The target is the nickel-type superoxide dismutase maturation protease. Its site consists of an exposed β-strand, a neighbouring hydrophobic surface and several loops bearing polar and charged residues. The binder is a 78-residue minibinder, and each variant is made from the best design so far, called the parent. All structures and effects on binding are computed rather than measured.

Target sequence: MTGRQQGGGLVPFGVVVVAGPSMRPRLRDGDLVLVRYGARLRPEAVALFRHPRRPELLVLKRAAERRPDGWWMLSDNQGVRSDSREYGPVAEELVLGRVVARLWPRPGRLGRYRPVDLDL

Starting binder: SAAAREEARRARVLPRLLRAIRILKALLRRLRATRIVARLVSRDGDGNAIFHLSFTLRGRPHVLDIEYVPTSEADEDQ

The two are predicted to dock like this:
């Protein structure tokens, strides 16, 4: 199964509570987001995946670049380096799904990561 | 210890999930959903608690997964 087992059958969507600062400014602590399990990633998508060294830990990062051995995942928050810079590319079998929308408190689509534009 | 850190993390996570359920129930009521029920589901092999939120919207049944994903440096450093 490409996503989590859910009671009563397979459901391709879940809601995730974001915790901590690593995806600022696009996702903030306490944000609720909608995830599509099993969805293919594209560059700039926000992915839900299992941490490659601690598989019990679920992680949200932006899929910056596809590489032959997985996705290079980056925090949107420049001050948080606990991403592929630390643990390398994330293999596709560890990817659970893709964030498709913010739900609360700021409903909407996620913006693309544009560090040049934001860096001024 | 690892067991004590895991217990402390679980104690932080459950209130956040319950708050999320409360918020989602309120949003679903605005959309005129009915039969809105949250149910705790068995953890998978990673030990995380998962809630299913079931509801009827426009005459059709739905179920959503609700889970916590830590992205904080504190959670990742433990």
């Amino acid at each position: 199964m490409t996503g989590r087992q859910q009671g009563g059958g397979l459901v391709p969507f879940g809601v995730v509570v974001v915790a901590g600062p690593s995806m600022r400014p696009r996702l903030r602590d306490g944000d609720l987001v909608l995830v599509r399990y099993g969805a293919r990633l594209r560059p700039e998508a926000v992915a839900l995946f299992r941490h490659p060294r601690r598989p019990e830990l679920l992680v949200l990062k932006r899929a910056a670049e596809r590489r032959p051995d997985g996705w290079w995942m980056l925090s949107d928050n420049q001050g948080v380096r606990s991403d592929s810079r630390e643990y390398g590319p994330v293999a596709e079998e560890l990817v659970l799904g893709r964030v498709v929308a913010r739900l609360w408190p700021r409903p909407g689509r996620l913006g693309r990561y544009r560090p040049v534009d934001l860096d001024l | 210890s690892a067991a004590a850190r895991e217990e402390a993390r679980r104690a932080r996570v459950l209130p956040r999930l319950l708050r999320a359920i409360r918020i989602l129930k309120a949003l679903l009521r605005r959309l005129r959903a009915t039969r809105i029920v949250a149910r705790l589901v068995s953890r998978d092999g990673d030990g995380n608690a998962i809630f299913h939120l079931s509801f009827t919207l426009r005459g059709r049944p739905h179920v959503l997964d609700i889970e916590y994903v830590p992205t904080s440096e504190a959670d990742e450093d433990q």

## Variant 1: positions 16, 23 and 71

If p.Arg16Leu + p.Ile23Phe + p.Thr71Ile is introduced, predicted binding is impaired. In the parent, Arg16 forms a salt bridge with target Asp29, Ile23 rests against target Leu32 and Trp104, and Thr71 hydrogen-bonds to target Ala19. The replacements remove a charge and add bulk in the first helix, and remove a hydroxyl from the C-terminal loop. The variant cannot be placed reliably, and no single replacement can be blamed.

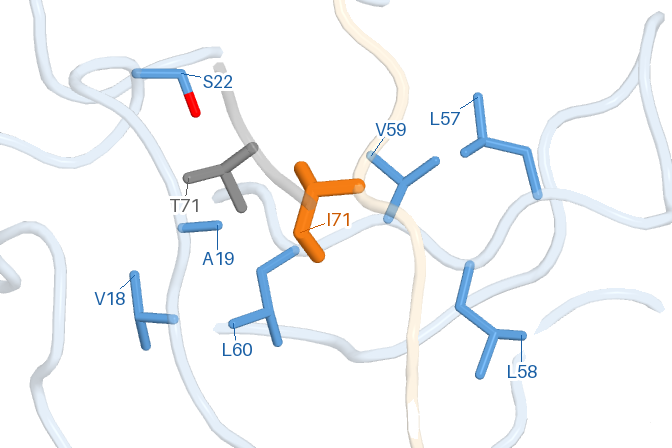
Binder p.Thr71Ile, overlaid on the parent's pose, with the old side chain gray, the new one orange, and target residues including Ala19 and Ser22 blue. These views use one predicted model apiece and draw its polar contacts as dashes; a bond that most other predictions lack is treated as absent in the text.

## Variant 2: position 67

Introducing p.Glu67Gln increases predicted affinity. This residue in the binder's third strand keeps its backbone hydrogen bonds to target Val15 and Val17 and its bond to target Tyr37, while its contact with target Arg4 becomes a hydrogen bond. Farther along, binder Thr71 and Asp75 gain contacts with target Ser22 and Pro21, respectively, so the benefit may be partly indirect. This variant becomes the parent.

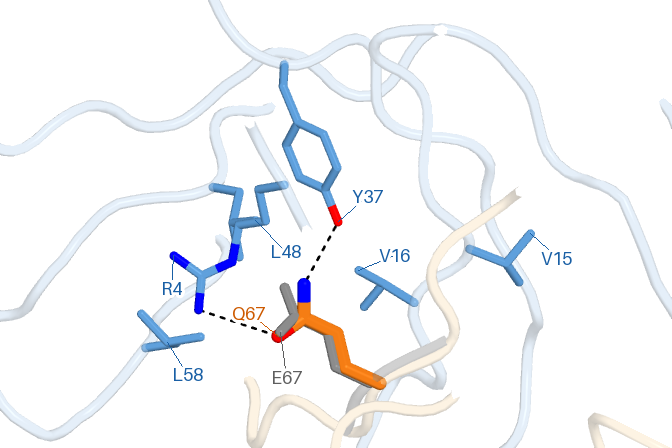
Binder p.Glu67Gln beside target Arg4, Val15 and Tyr37.

## Variant 3: position 46

With p.Asp46Arg, predicted binding moves upward. The parent's loop aspartate lies near the similarly charged target Glu56, whereas arginine lies against target Glu56 and Leu57. Relief of that repulsion and the added contact plausibly outweigh the new proximity to positive target Arg54. The replacement is carried forward.

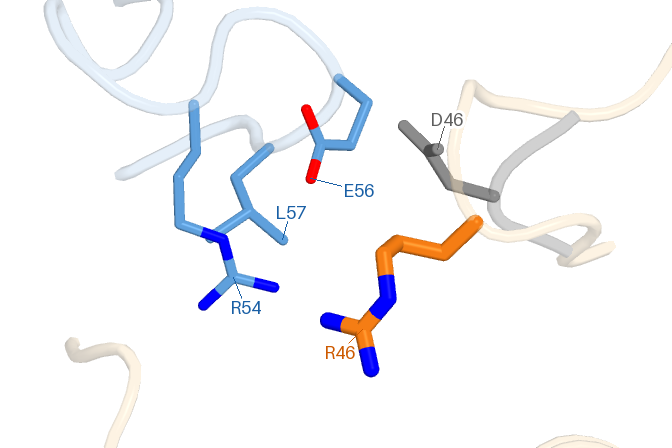
Binder p.Asp46Arg with target Arg54, Glu56 and Leu57.

## Variant 4: position 73

Carrying p.Glu73Tyr, the modelled complex appears less stable than the parent's. The loop glutamate hydrogen-bonds to target His51. Tyrosine loses that bond, although it touches target His51, Arg54 and Leu57, suggesting that the polar interaction is worth more here than wider contact.

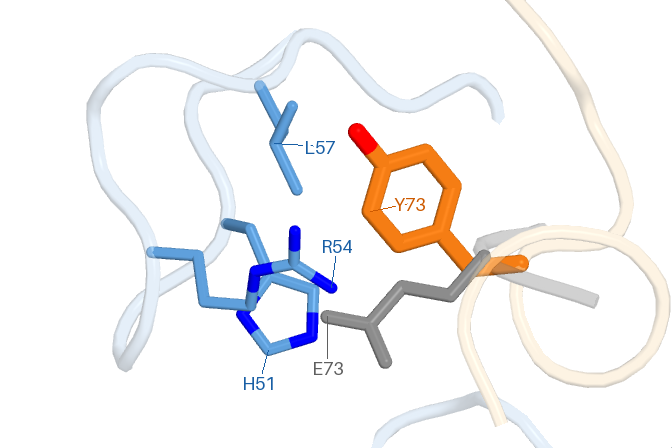
Binder p.Glu73Tyr with target His51, Arg54 and Leu57.

## Variant 5: position 75

If p.Asp75Glu is introduced, little change in binding is expected. The loop aspartate only grazes the target, while the longer glutamate contacts target Pro21 and hydrogen-bonds to the backbone of target Gly20. It also approaches target Asp29, where repulsion may cancel the gain. The parent is retained.

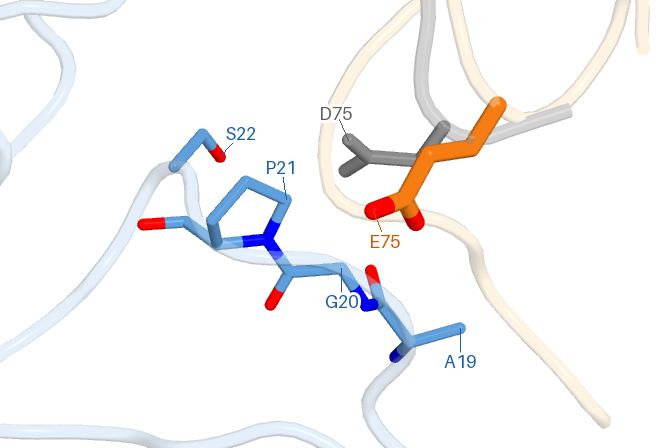
Binder p.Asp75Glu beside the target loop from Ala19 to Ser22.

## Variant 6: position 69

Introducing p.Val69Glu decreases predicted affinity. In the third strand, valine sits among target Val16, Leu48, Leu58 and Val59. Glutamate finds hydrogen bonds to the target backbone, but the binder shifts, and its residues 69 and 71 lose backbone pairing with target Ala19. The likely cost is placing a charge in a hydrophobic pocket.

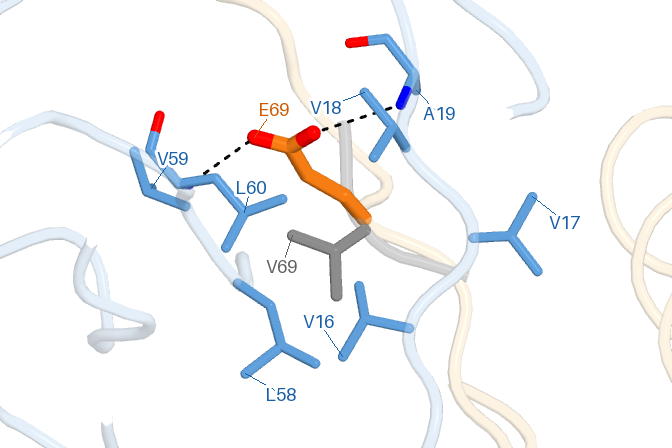
Binder p.Val69Glu among target Val16, Ala19, Leu58, Val59 and Leu60.

## Variant 7: position 23

With p.Ile23Val, predicted binding stays about level. The smaller side chain still reaches target Leu32 and Trp104 from the first helix, so the extra carbon of isoleucine seems dispensable. The parent keeps Ile23.

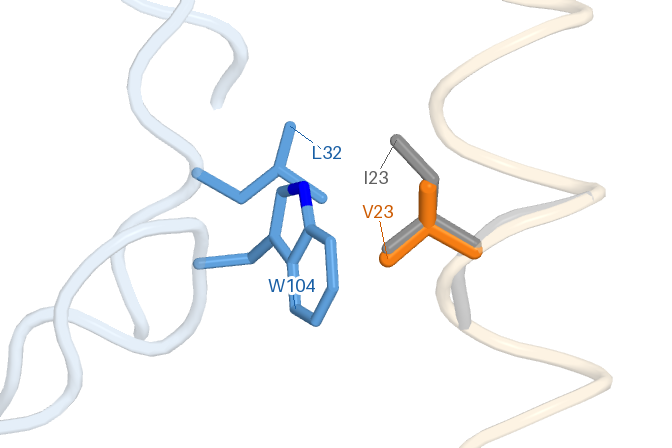
Binder p.Ile23Val with target Leu32 and Trp104.

## Variant 8: position 63

Carrying p.Val63Leu, the modelled complex appears about as stable as the parent's. Valine in the third strand rests on target Val11, while leucine only brushes target Val11, Pro12 and Phe13. Close contact here apparently contributes little, and Val63 stays.

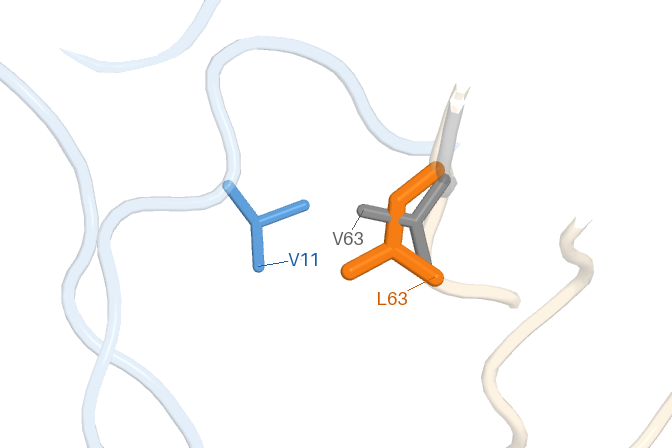
Binder p.Val63Leu beside target Val11.

## Variant 9: position 66

If p.Ile66Tyr is introduced, predicted binding is severely impaired. The parent's isoleucine has only marginal contact with target Val15, and the variant yields no reliable pose. A large aromatic ring may disturb the third strand or its fit within the binder, but the contacts do not establish a cause.

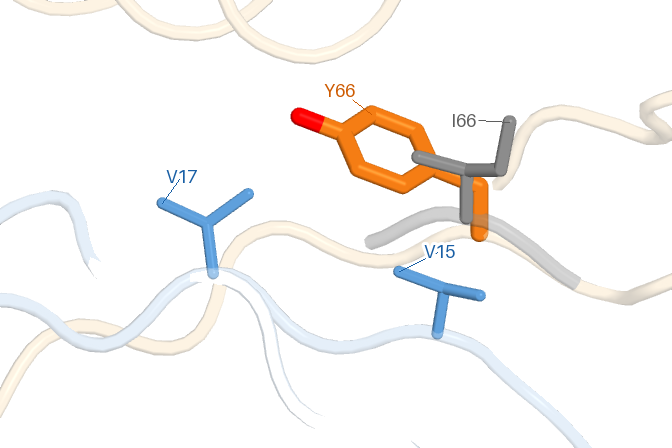
Binder p.Ile66Tyr with target Val15 and Val17.

## Variant 10: positions 27, 65 and 67

Introducing p.Leu27Met + p.Asp65Arg + p.Gln67Glu increases predicted affinity. In the first helix, residue 27 exchanges contact with target Trp104 for target Leu103. In the third strand, Arg65 keeps the backbone pairing with target Phe13 and Val15, and its longer side chain hydrogen-bonds to target Gln6 instead of Tyr37, which it still touches. Binder position 67 returns to glutamate with its bonds intact. None of the replacements can be credited alone, and all three pass into the new parent.

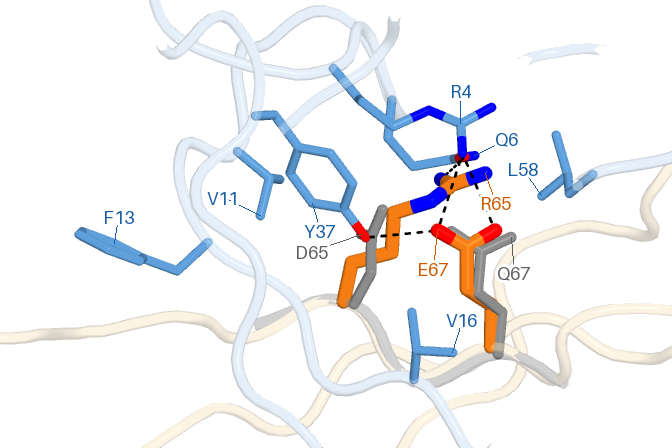
Binder p.Asp65Arg + p.Gln67Glu with target Arg4, Gln6, Phe13 and Tyr37.

## Variant 11: position 76

With p.Glu76Leu, predicted binding moves sharply downward. Neither the charged nor the hydrophobic residue makes a persistent contact with the target from this C-terminal loop position, so the interface contacts leave the loss unexplained.

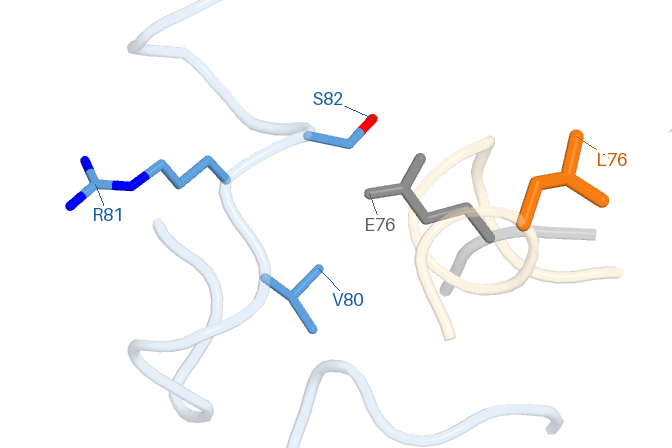
Binder p.Glu76Leu with target Val80, Arg81 and Ser82.

## Variant 12: position 68

Carrying p.Tyr68Asp, the modelled complex appears about as stable as the parent's. Aspartate gives up most of the contact that the third-strand tyrosine makes with target Val17 and Ala19. Binder Arg16 gains a hydrogen bond to the backbone of target Val18, which may compensate. The parent is unchanged.

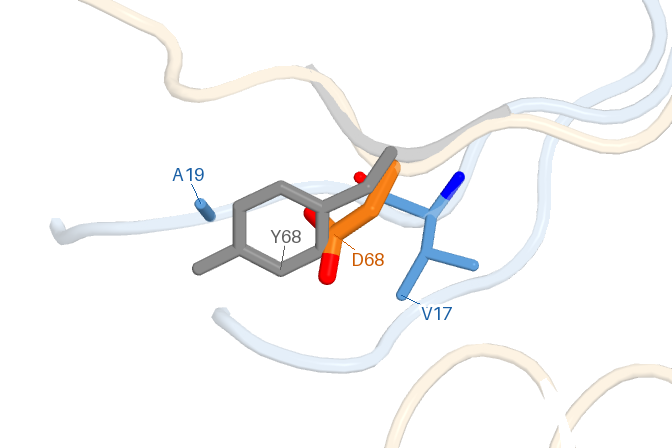
Binder p.Tyr68Asp beside target Val17 and Ala19.

## Variant 13: position 68

If p.Tyr68His is introduced, predicted binding improves. Like tyrosine, histidine lies against target Val17 and Ala19, and binder Pro70 gains a backbone hydrogen bond with target Leu60. The smaller ring may let the strand settle while preserving the contact that aspartate gives up. This variant becomes the parent.

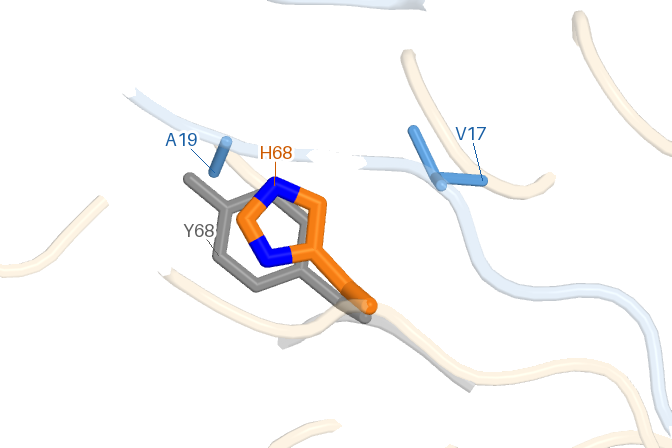
Binder p.Tyr68His beside target Val17 and Ala19.

## Variant 14: position 77

Introducing p.Asp77Met leaves predicted affinity essentially unchanged. Aspartate near the binder's C-terminus has no lasting target contact, and methionine only skims target Arg54, probably too lightly to matter. The replacement is not kept.

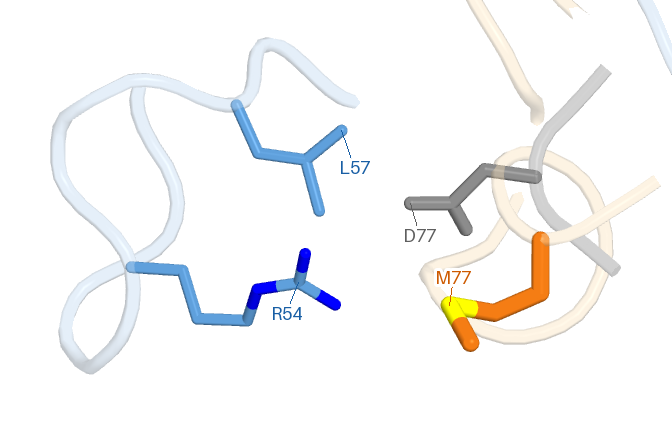
Binder p.Asp77Met with target Arg54 and Leu57.

## Variant 15: position 71

With p.Thr71Leu, predicted binding shows no clear movement. The loop threonine hydrogen-bonds to target Ala19, Ser22 and Lys61, whereas leucine retains only a glancing contact with target Ala19. Binder Val69 also loses some contacts. New ones from binder Arg46, Glu67 and Val69 may offset these losses, though the tolerance is not fully explained. Thr71 is retained.

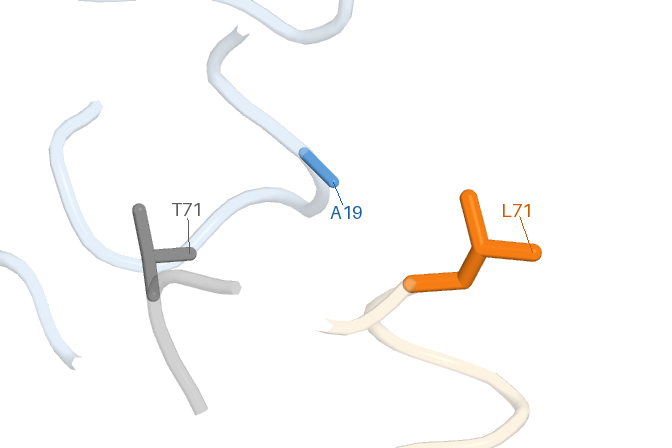
Binder p.Thr71Leu near target Ala19, with the parent overlaid on the variant's pose.

## Variant 16: position 67

Carrying p.Glu67Gln, the modelled complex appears about as stable as the parent's. Backbone pairing with target Val15 and Val17 persists, but the hydrogen bond to target Tyr37 is lost. The same replacement is favorable in variant 2, which suggests a dependence on context: removing a negative charge may help more when binder positions 46 and 65 are aspartates than when they are arginines. Glu67 stays.

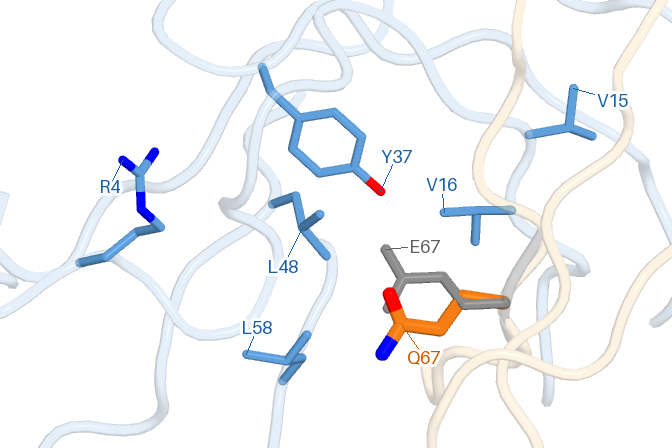
Binder p.Glu67Gln with target Arg4, Val15 and Tyr37.

## Variant 17: position 17

If p.Leu17Ala is introduced, predicted binding is greatly impaired. Leucine in the first helix scarcely reaches target Val17, and alanine makes no consistent contact. Elsewhere, binder His52, Arg65 and Ile66 lose contacts with target Gln6, Arg4 and Val15, respectively, while binder Ala74 gains some. Leucine may therefore support the binder's own fold and position the interface indirectly.

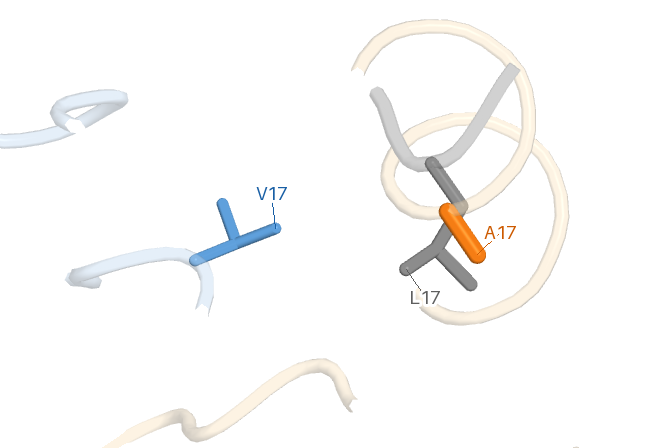
Binder p.Leu17Ala near target Val17.

## Best design and target preferences

Variant 13 is the best overall, with a confidently modelled interface and far better predicted binding than the starting design. It differs from the start by p.Leu27Met + p.Asp46Arg + p.Asp65Arg + p.Tyr68His.

Final binder: SAAAREEARRARVLPRLLRAIRILKAMLRRLRATRIVARLVSRDGRGNAIFHLSFTLRGRPHVLRIEHVPTSEADEDQ

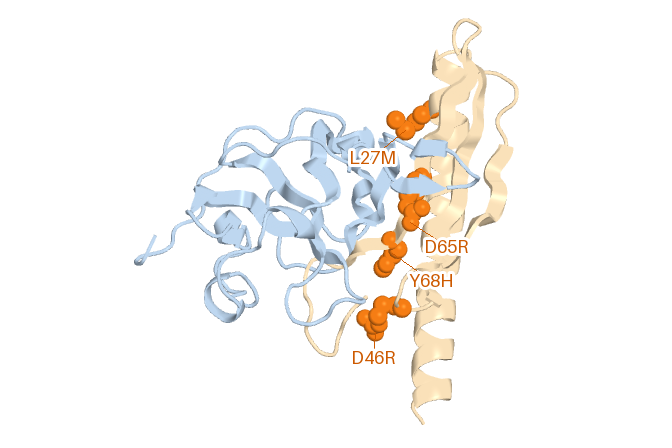
The final complex, with the target pale blue, the binder pale orange, and side chains that differ from the start as orange spheres.

The predictions favor a binder strand, spanning positions 65 to 69, that pairs with the backbone of target Phe13, Val15, Val17 and Ala19. Along it they prefer hydrophobic valine to glutamate at 69, isoleucine to tyrosine at 66, and histidine to either tyrosine or aspartate at 68. Position 67 accepts glutamate or glutamine in the final setting. The binder's first helix covers target Leu32, Leu103 and Trp104 with nonpolar side chains, and either isoleucine or valine serves at 23. Binder Met27 and Arg65 are supported only as part of a combined change.

In the binder's loops, the predictions favor arginine at 46 beside target Glu56 and a hydrogen-bonding glutamate at 73 beside target His51, while positions 71, 75 and 77 tolerate the replacements tried. Besides a charge at 69 and tyrosine at 66 or 73, they argue against shortening binder Leu17 to alanine or exchanging binder Glu76 for leucine, even though those two residues have little direct contact with the target.